User: The target is a NIPSNAP family protein from Bacillota: MIYELRTYYIKPGKMVDIHNRFSNLTIDLFKKHGMNILDFWEDAEGKNIIYYIIEHKDMEAREQHFNSFKKDPEWIEGKRISELNGPIVEKVESVFMKRVPYSPFNKTV
The starting nanobody, numbered sequentially along its chain, is: QVQLVETGGGLVQPGGSLRLSCTASGFTSDFKFMTWYRQAPGKQRELVAVIAIKNGGTNYTDSVRGRFTISRDNTKNMVYLQMNSLKPEDTAVYYCNVGLSPSWGQGTQVTVSS

The two are predicted to dock like this:
């Protein structure tokens, strides 16, 4: 298992827009394309930043699932609709991580 | 196949109001959004308003924000556009749409005449 921390830097005035897009569209589409979201957060100090973590089997699964998501016409159209007054996201950063053996949230199978 | 029927257009003076209605039927898949578009003569069709099915969240193009209100009824298959403070620039054929439907209705003409 690998974990991807995604950090979204949101354009000024667009935090409501990004929350609406995640809740109405993106989370459902991630699930449709086989991506397991662990949780979502916003910056606790009022910065225009969203964080979330995706669990992937490996890098190959991540590329396959993310590529199929990006090509989904439902995503393409829903993104276009959500951005009717311009772009929402300034940039996205991605960090790939492994769970360490001492994690209190380690799932043994 | 989705069938879309728009009603409620008409001729109105500047500053007037109209309420457009849209009935969507014949659908075979879920949608996440219902939308209103408009097309003025010689212009491209533009998105005007959107409502999300899941949580009812709305958004508007800046030219109509504060004047137009999109809403839907409890059936989730009817959508409305309340248009207030109408301007001559709002003159267009108005179309609704649902999801990724490639089909369009006939639209409803809105004419704002000074």
């Amino acid at each position: 298992m690998i974990y991807e921390l995604r950090t979204y830097y949101i354009k000024p005035g667009k935090m409501v827009d990004i929350h609406n897009r995640f809740s109405n569209l993106t989370i459902d589409l991630f699930k449709k394309h086989g991506m397991n979201i662990l949780d979502f957060w916003e910056d606790a100090e009022g910065k225009n930043i969203i964080y979330y973590i995706i669990e992937h089997k490996d890098m190959e699964a991540r590329e396959q699932h993310f590529n199929s998501f990006k090509k989904d016409p439902e995503w393409i159209e829903g993104k276009r609709i959500s951005e009717l007054n311009g772009p929402i996201v300034e940039k996205v950063e991605s960090v790939f991580m492994k769970r360490v053996p001492y994690s209190p949230f380690n799932k043994t199978v | 196949q989705v069938q879309l029927v728009e009603t409620g257009g008409g001729l109105v003076q500047p500053g007037g109001s109209l309420r457009l209605s849209c009935t969507a039927s014949g659908f075979t898949s879920d949608f996440k959004f219902m939308t209103w578009y408009r097309q003025a003569p010689g212009k491209q069709r533009e998105l005007v308003a959107v409502i999300a099915i899941k949580n009812g969240g709305t958004n508007y193009t800046d030219s109509v924000r504060g004047r137009f209100t999109i809403s839907r009824d409890n059936t989730k298959n009817m959508v409305y556009l309340q248009m207030n403070s109408l301007k001559p620039e709002d003159t267009a054929v108005y179309y609704c749409n649902v999801g990724l439907s490639p089909s369009w209705g006939q639209g409803t003409q809105v004419t704002v005449s000074s």

Reply: All the structures and outcomes here are computed predictions, and none comes from an assay.

User: Round 1 edits the binder with K32->R + N55->S + L100->I. In CDR1, K32 touches target L25 and forms a salt bridge with E74. In CDR2, N55 hydrogen-bonds to target N24, and in CDR3, L100 lies against target P73, E74 and E77. Say whether this raises binding.

Reply: It doesn't; it lowers predicted binding, so the starting design remains the template. The variant has no reliable placement on the target. Shorter serine may miss N24, or branched isoleucine may fit poorly, but the three effects cannot be separated.

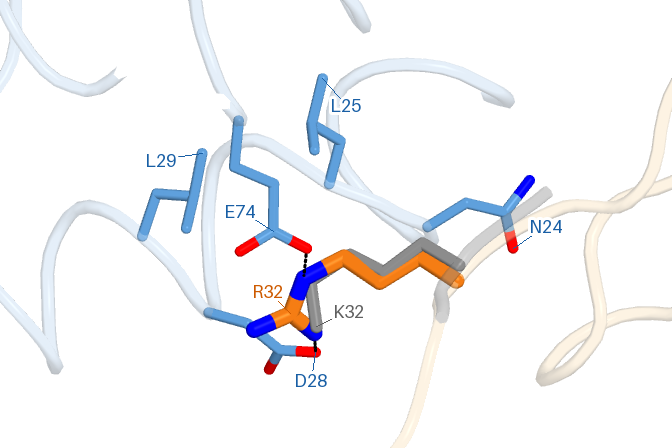
The K32->R site near target L25, D28 and E74, with the old side chain gray, the new one orange and the target's residues blue. Throughout, dashed lines are the polar contacts of just the one model drawn; the discussion ignores those that don't recur across predictions.

User: Round 2 is G57->S in CDR2, where glycine makes no lasting target contact. How does the variant bind compared with the template?

Reply: It is predicted to bind far more tightly and becomes the template. S57 hydrogen-bonds to target N24, and binder N55 adds a backbone hydrogen bond to the same residue. A small hydroxyl probably suits that asparagine's amide, and replacing glycine may also steady the loop.

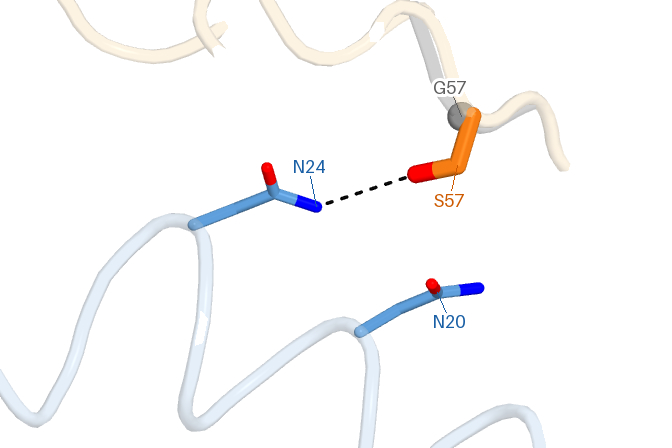
G57->S with target N20 and N24.

User: Round 3 is L100->Q, replacing the leucine that rests on target P73, E74 and E77. Is binding worse or better?

Reply: Neither; predicted binding is about unchanged, and the template stays. Q100 still meets target E74 and E77, though not P73. This acidic patch apparently has no special need for a hydrophobic side chain.

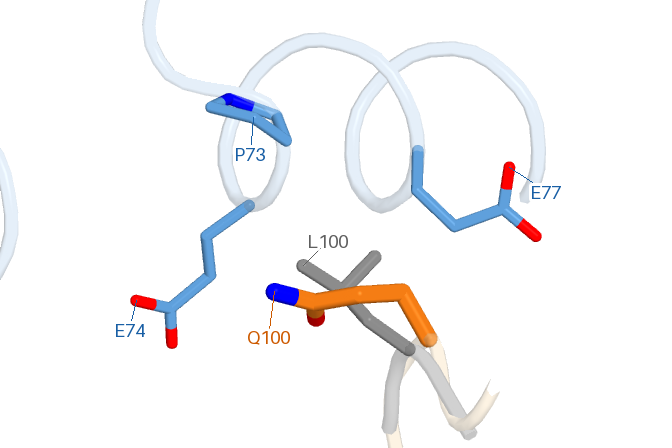
L100->Q with target P73, E74 and E77.

User: Round 4 is F33->M in CDR1. The phenylalanine sits against target N24 and L25. Does the binder attach better afterward?

Reply: No, it is predicted to attach far less well, and the edit is dropped. No dependable bound arrangement emerges. Methionine is hydrophobic too, but its flexible chain probably cannot replace the broad, rigid face of a ring.

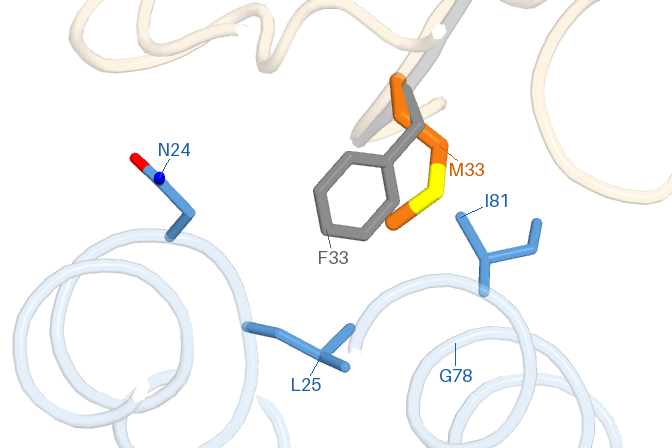
F33->M with target N24, L25, G78 and I81.

User: Round 5 is F33->L, at the same contact with target N24 and L25. What is the expected effect on binding?

Reply: It is expected to diminish binding greatly, so F33 stays. The binder's position is again uncertain. With two nonaromatic substitutes faring alike, the size and shape of phenylalanine seem to matter beyond hydrophobicity.

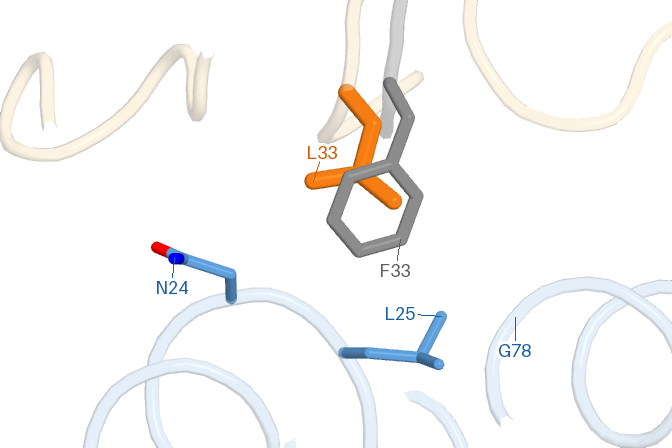
F33->L with target N24, L25 and G78.

User: Round 6 is G56->N + G99->T + L100->G. Neither glycine, in CDR2 or CDR3, holds a steady target contact, while L100 touches target P73, E74 and E77. Is this variant a stronger binder?

Reply: Yes, it is predicted to be stronger, and all three edits enter the template. T99 settles against target E77, and the G100 backbone hydrogen-bonds to that glutamate. N56 finds no regular partner, and binder N55 loses its backbone bond to target N24. A closer fit of CDR3 around E77 may explain the gain, though no single edit can take the credit.

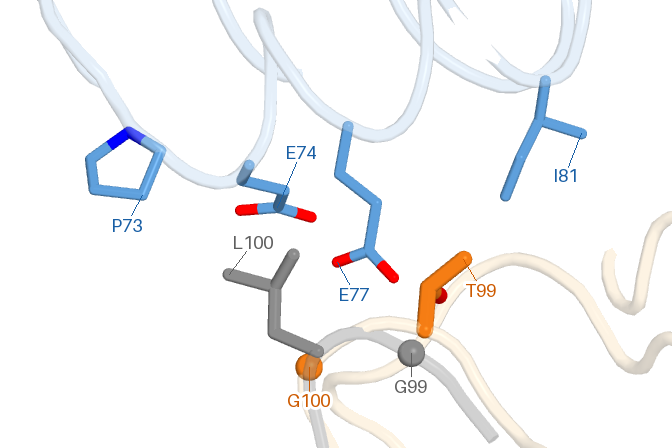
G99->T + L100->G with target P73, E74, E77 and I81.

User: Round 7 is K32->E. The lysine now touches target L25 and D28 and forms a salt bridge with E74. Say whether the edit raises binding.

Reply: It doesn't; it lowers predicted binding sharply, and K32 is kept. The variant has no trustworthy docking position. Reversing the charge would remove the salt bridge and put an acid near target D28 and E74, which probably repel it.

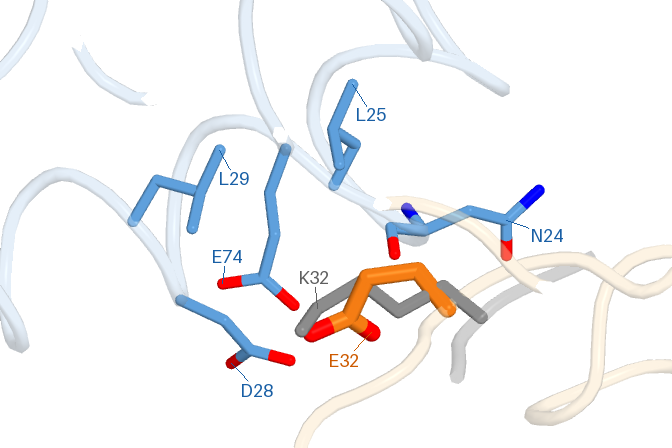
K32->E with target L25, D28 and E74.

User: Round 8 is N59->H + G100->R. In CDR2, N59 hydrogen-bonds to target D17 and touches L84, while the G100 backbone bonds to target E77. Describe how the variant binds relative to the template.

Reply: It binds far more weakly in the prediction and is set aside. H59 contacts target I81 and S82 instead. R100 forms a salt bridge with target E74 but sits near the binder's own positive K32. Binder N55 and R65 gain hydrogen bonds to target N20 and N85, while binder Y37, D62 and T99 lose their holds on target R80, N85 and E77, respectively. The larger side chains seem to shift the whole interface, at a cost the new bonds do not repay.

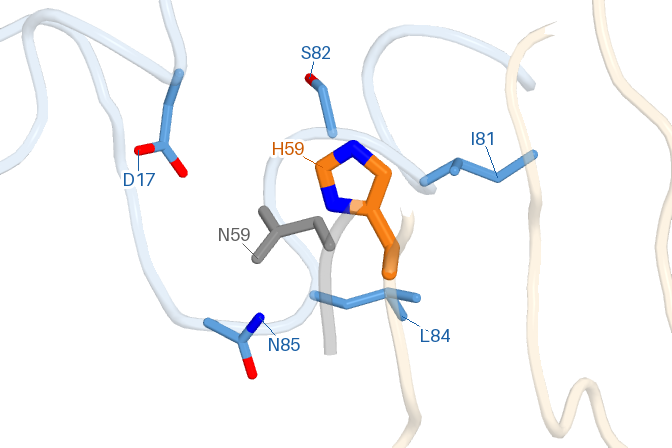
N59->H with target D17, I81, S82, L84 and N85.

User: Round 9 is G100->L, returning leucine to where glycine bonds to target E77 through its backbone. Is binding worse or better?

Reply: Neither; computed binding is about the same, and the template keeps G100. L100 preserves the backbone bond and lies against target P73, E74 and E77. That extra contact appears to add little, which suggests the gain in round 6 owes more to binder T99 or N56 than to removing leucine.

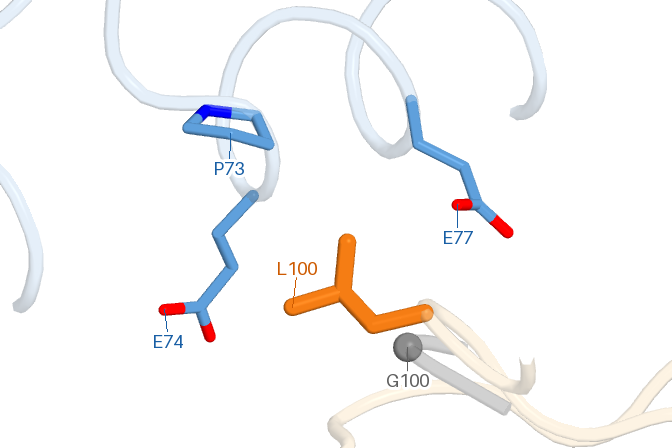
G100->L with target P73, E74 and E77.

User: Round 10 is K32->R + I53->V. K32 touches target L25 and D28 and pairs with E74, while I53 in CDR2 has no consistent target contact. Does the binder attach better than before?

Reply: Yes, it is predicted to attach better, and both edits join the template. R32 keeps the contact with target L25 and forms salt bridges with both D28 and E74, while V53 stays off the target. Arginine's broad charged group plausibly spans the two acids better than lysine's tip, although an indirect effect of valine cannot be excluded. The loss in round 1 may therefore reflect the other edits or the earlier template.

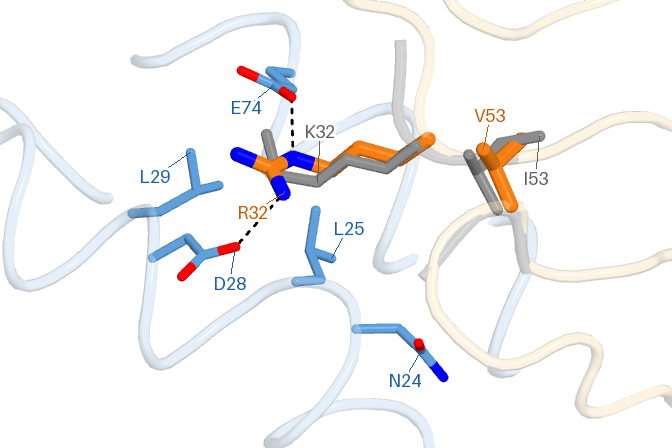
K32->R + I53->V with target L25, D28 and E74.

User: Round 11 is K54->Y + N59->T. In CDR2, K54 hydrogen-bonds to the backbone of target S23, touches N24 and forms a salt bridge with D28. N59 bonds to target D17 and touches L84. What effect is expected?

Reply: The pair is expected to diminish binding severely and is not kept. The prediction settles on no clear complex. Tyrosine lacks the charge to pair with target D28, and threonine may be too short to reach D17. Either could be responsible.

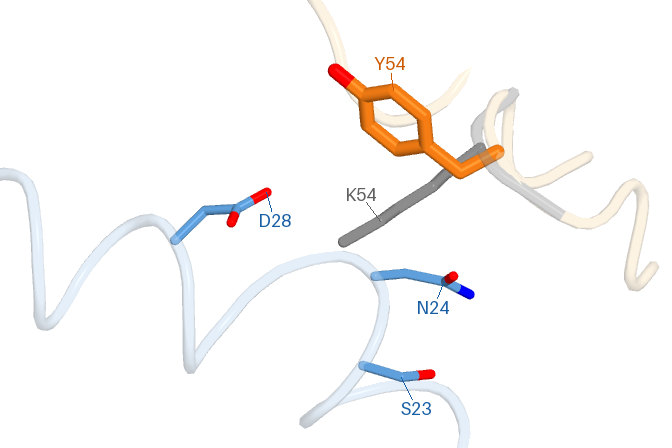
K54->Y with target S23, N24 and D28.

User: Round 12 is F33->Q + G100->D. F33 rests on target N24 and L25, and the G100 backbone bonds to target E77. Is this a stronger binder?

Reply: No, it is predicted to be much weaker, so the template holds. Q33 only grazes target G78 and I81, and D100 touches target E74 close to another acid, D72. Binder R32 loses its packing against target D28, and binder N59 leaves target D17 and L84 for N85. Binder Y37 and T99 pick up target E77 and E74, respectively. Losing the ring and adding a repelling charge could both drive this rearrangement.

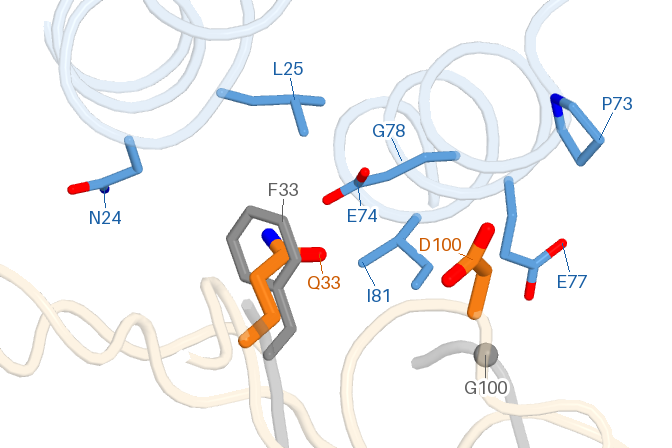
F33->Q + G100->D with target N24, L25, E74, E77, G78 and I81.

User: Round 13 is F33->W + V50->T. F33 contacts target N24 and L25, and V50 in CDR2 contacts target I81. Say whether this raises binding.

Reply: It doesn't; it lowers predicted binding, though less than the previous replacements of F33, and is dropped. W33 lies against target L25, G78 and I81, and T50 still touches I81. Binder R32 gains a hydrogen bond to the backbone of target N24, but binder K54 loses its salt bridge with target D28. The larger ring may preserve packing while displacing its neighbors, and polar threonine may suit I81 less well than valine does.

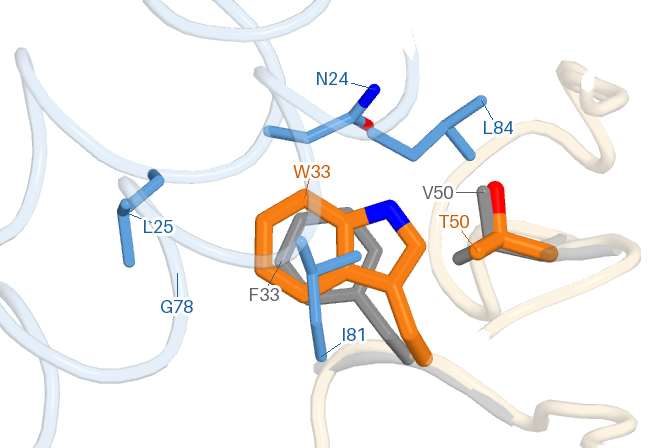
F33->W + V50->T with target N24, L25, G78, I81 and L84.

User: Round 14 is R32->L. The arginine touches target L25 and forms salt bridges with D28 and E74. How does the variant compare with the template?

Reply: It is modelled to bind far more weakly, so R32 stays. L32 meets target L25 and L29, but both salt bridges vanish, as does the bond from binder N59 to target D17. Together with round 7, this suggests the position needs a positive charge that hydrophobic contact cannot replace.

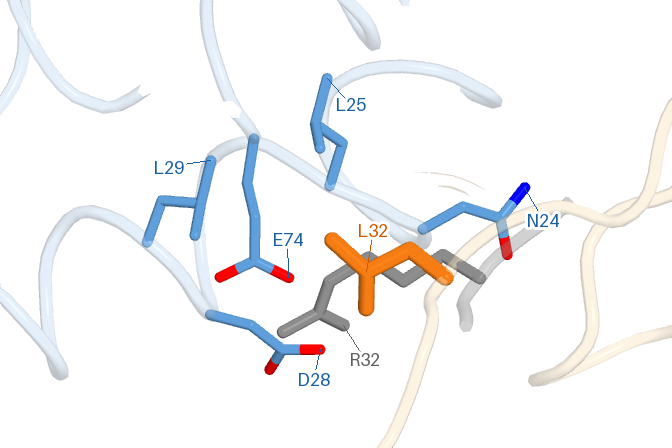
R32->L with target L25, D28, L29 and E74.

User: Round 15 is F33->N + S57->N. F33 lies on target N24 and L25, and S57 hydrogen-bonds to N24. Is binding worse or better?

Reply: Much worse, as predicted, and neither edit is kept. The binder finds no convincing position. Losing the ring could be enough, given rounds 4 and 5, so this says little about asparagine at binder position 57.

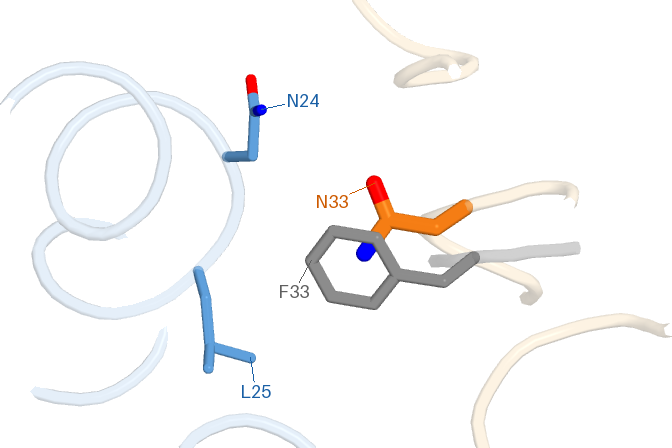
F33->N with target N24 and L25.

User: Round 16 is S57->I + G100->K. S57 hydrogen-bonds to target N24, and the G100 backbone to target E77. Does the binder attach better?

Reply: No, it is predicted to attach less well, and the template is unchanged. I57 touches target N20 but has no hydroxyl to offer N24. K100 keeps the backbone bond and touches target E74 without forming a salt bridge. The missing serine bond is a likely cause, given round 2, although lysine may contribute.

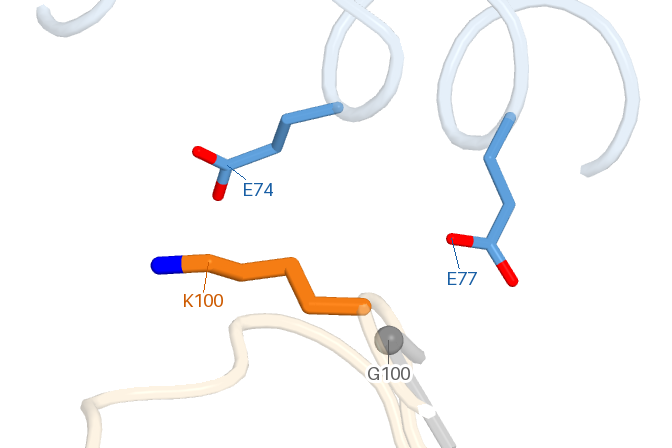
G100->K with target E74 and E77.

User: Round 17 is F33->S + S57->D, replacing the ring against target N24 and L25 and the hydroxyl bonded to N24. What is the expected effect?

Reply: It is expected to diminish binding greatly, and the template stays. No reliable complex emerges. Serine probably leaves a gap where the ring sat, and the effect of aspartate cannot be separated from that loss.

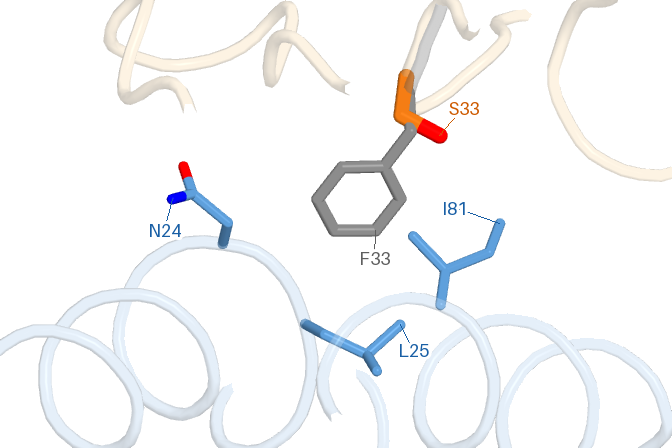
F33->S with target N24, L25 and I81, with the variant overlaid on the earlier design's pose.

User: Which design is best overall?

Reply: The template from round 10, carrying K32->R + I53->V + G56->N + G57->S + G99->T + L100->G. It is predicted to bind far better than the starting design, with a confidently modelled interface.
Its sequence is: QVQLVETGGGLVQPGGSLRLSCTASGFTSDFRFMTWYRQAPGKQRELVAVIAVKNNSTNYTDSVRGRFTISRDNTKNMVYLQMNSLKPEDTAVYYCNVTGSPSWGQGTQVTVSS

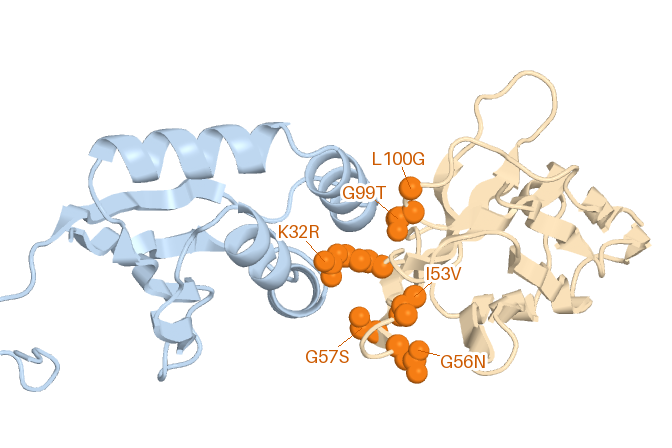
The whole final complex, with the target pale blue, the binder pale orange and side chains that differ from the start shown as orange spheres.

User: What does this target want from a binder?

Reply: The predictions favor a positive side chain at binder position 32, apparently best as arginine spanning target D28 and E74, beside phenylalanine at 33 against target N24 and L25. They also favor a small hydroxyl at binder 57, which joins N55 in hydrogen-bonding to target N24. Binder K54, paired with target D28, and N59, bonded to target D17, look worth keeping, though they are only changed alongside other residues.

In CDR3, the favored designs place T99 and the backbone of position 100 against target E77. Glycine, leucine and glutamine all appear acceptable at 100. Binder L47 and V50 supply hydrophobic contact with target I81, binder Y37 bonds to target R80, and binder Y60 and D62 make backbone bonds to target N85, although none of these is varied alone.

The predictions disfavor an acidic or hydrophobic residue at binder 32 and every tried replacement of F33, especially the nonaromatic ones. Charged residues at 100 and larger residues at 57 also look unpromising, with the caveat that each appears only in combination with another edit.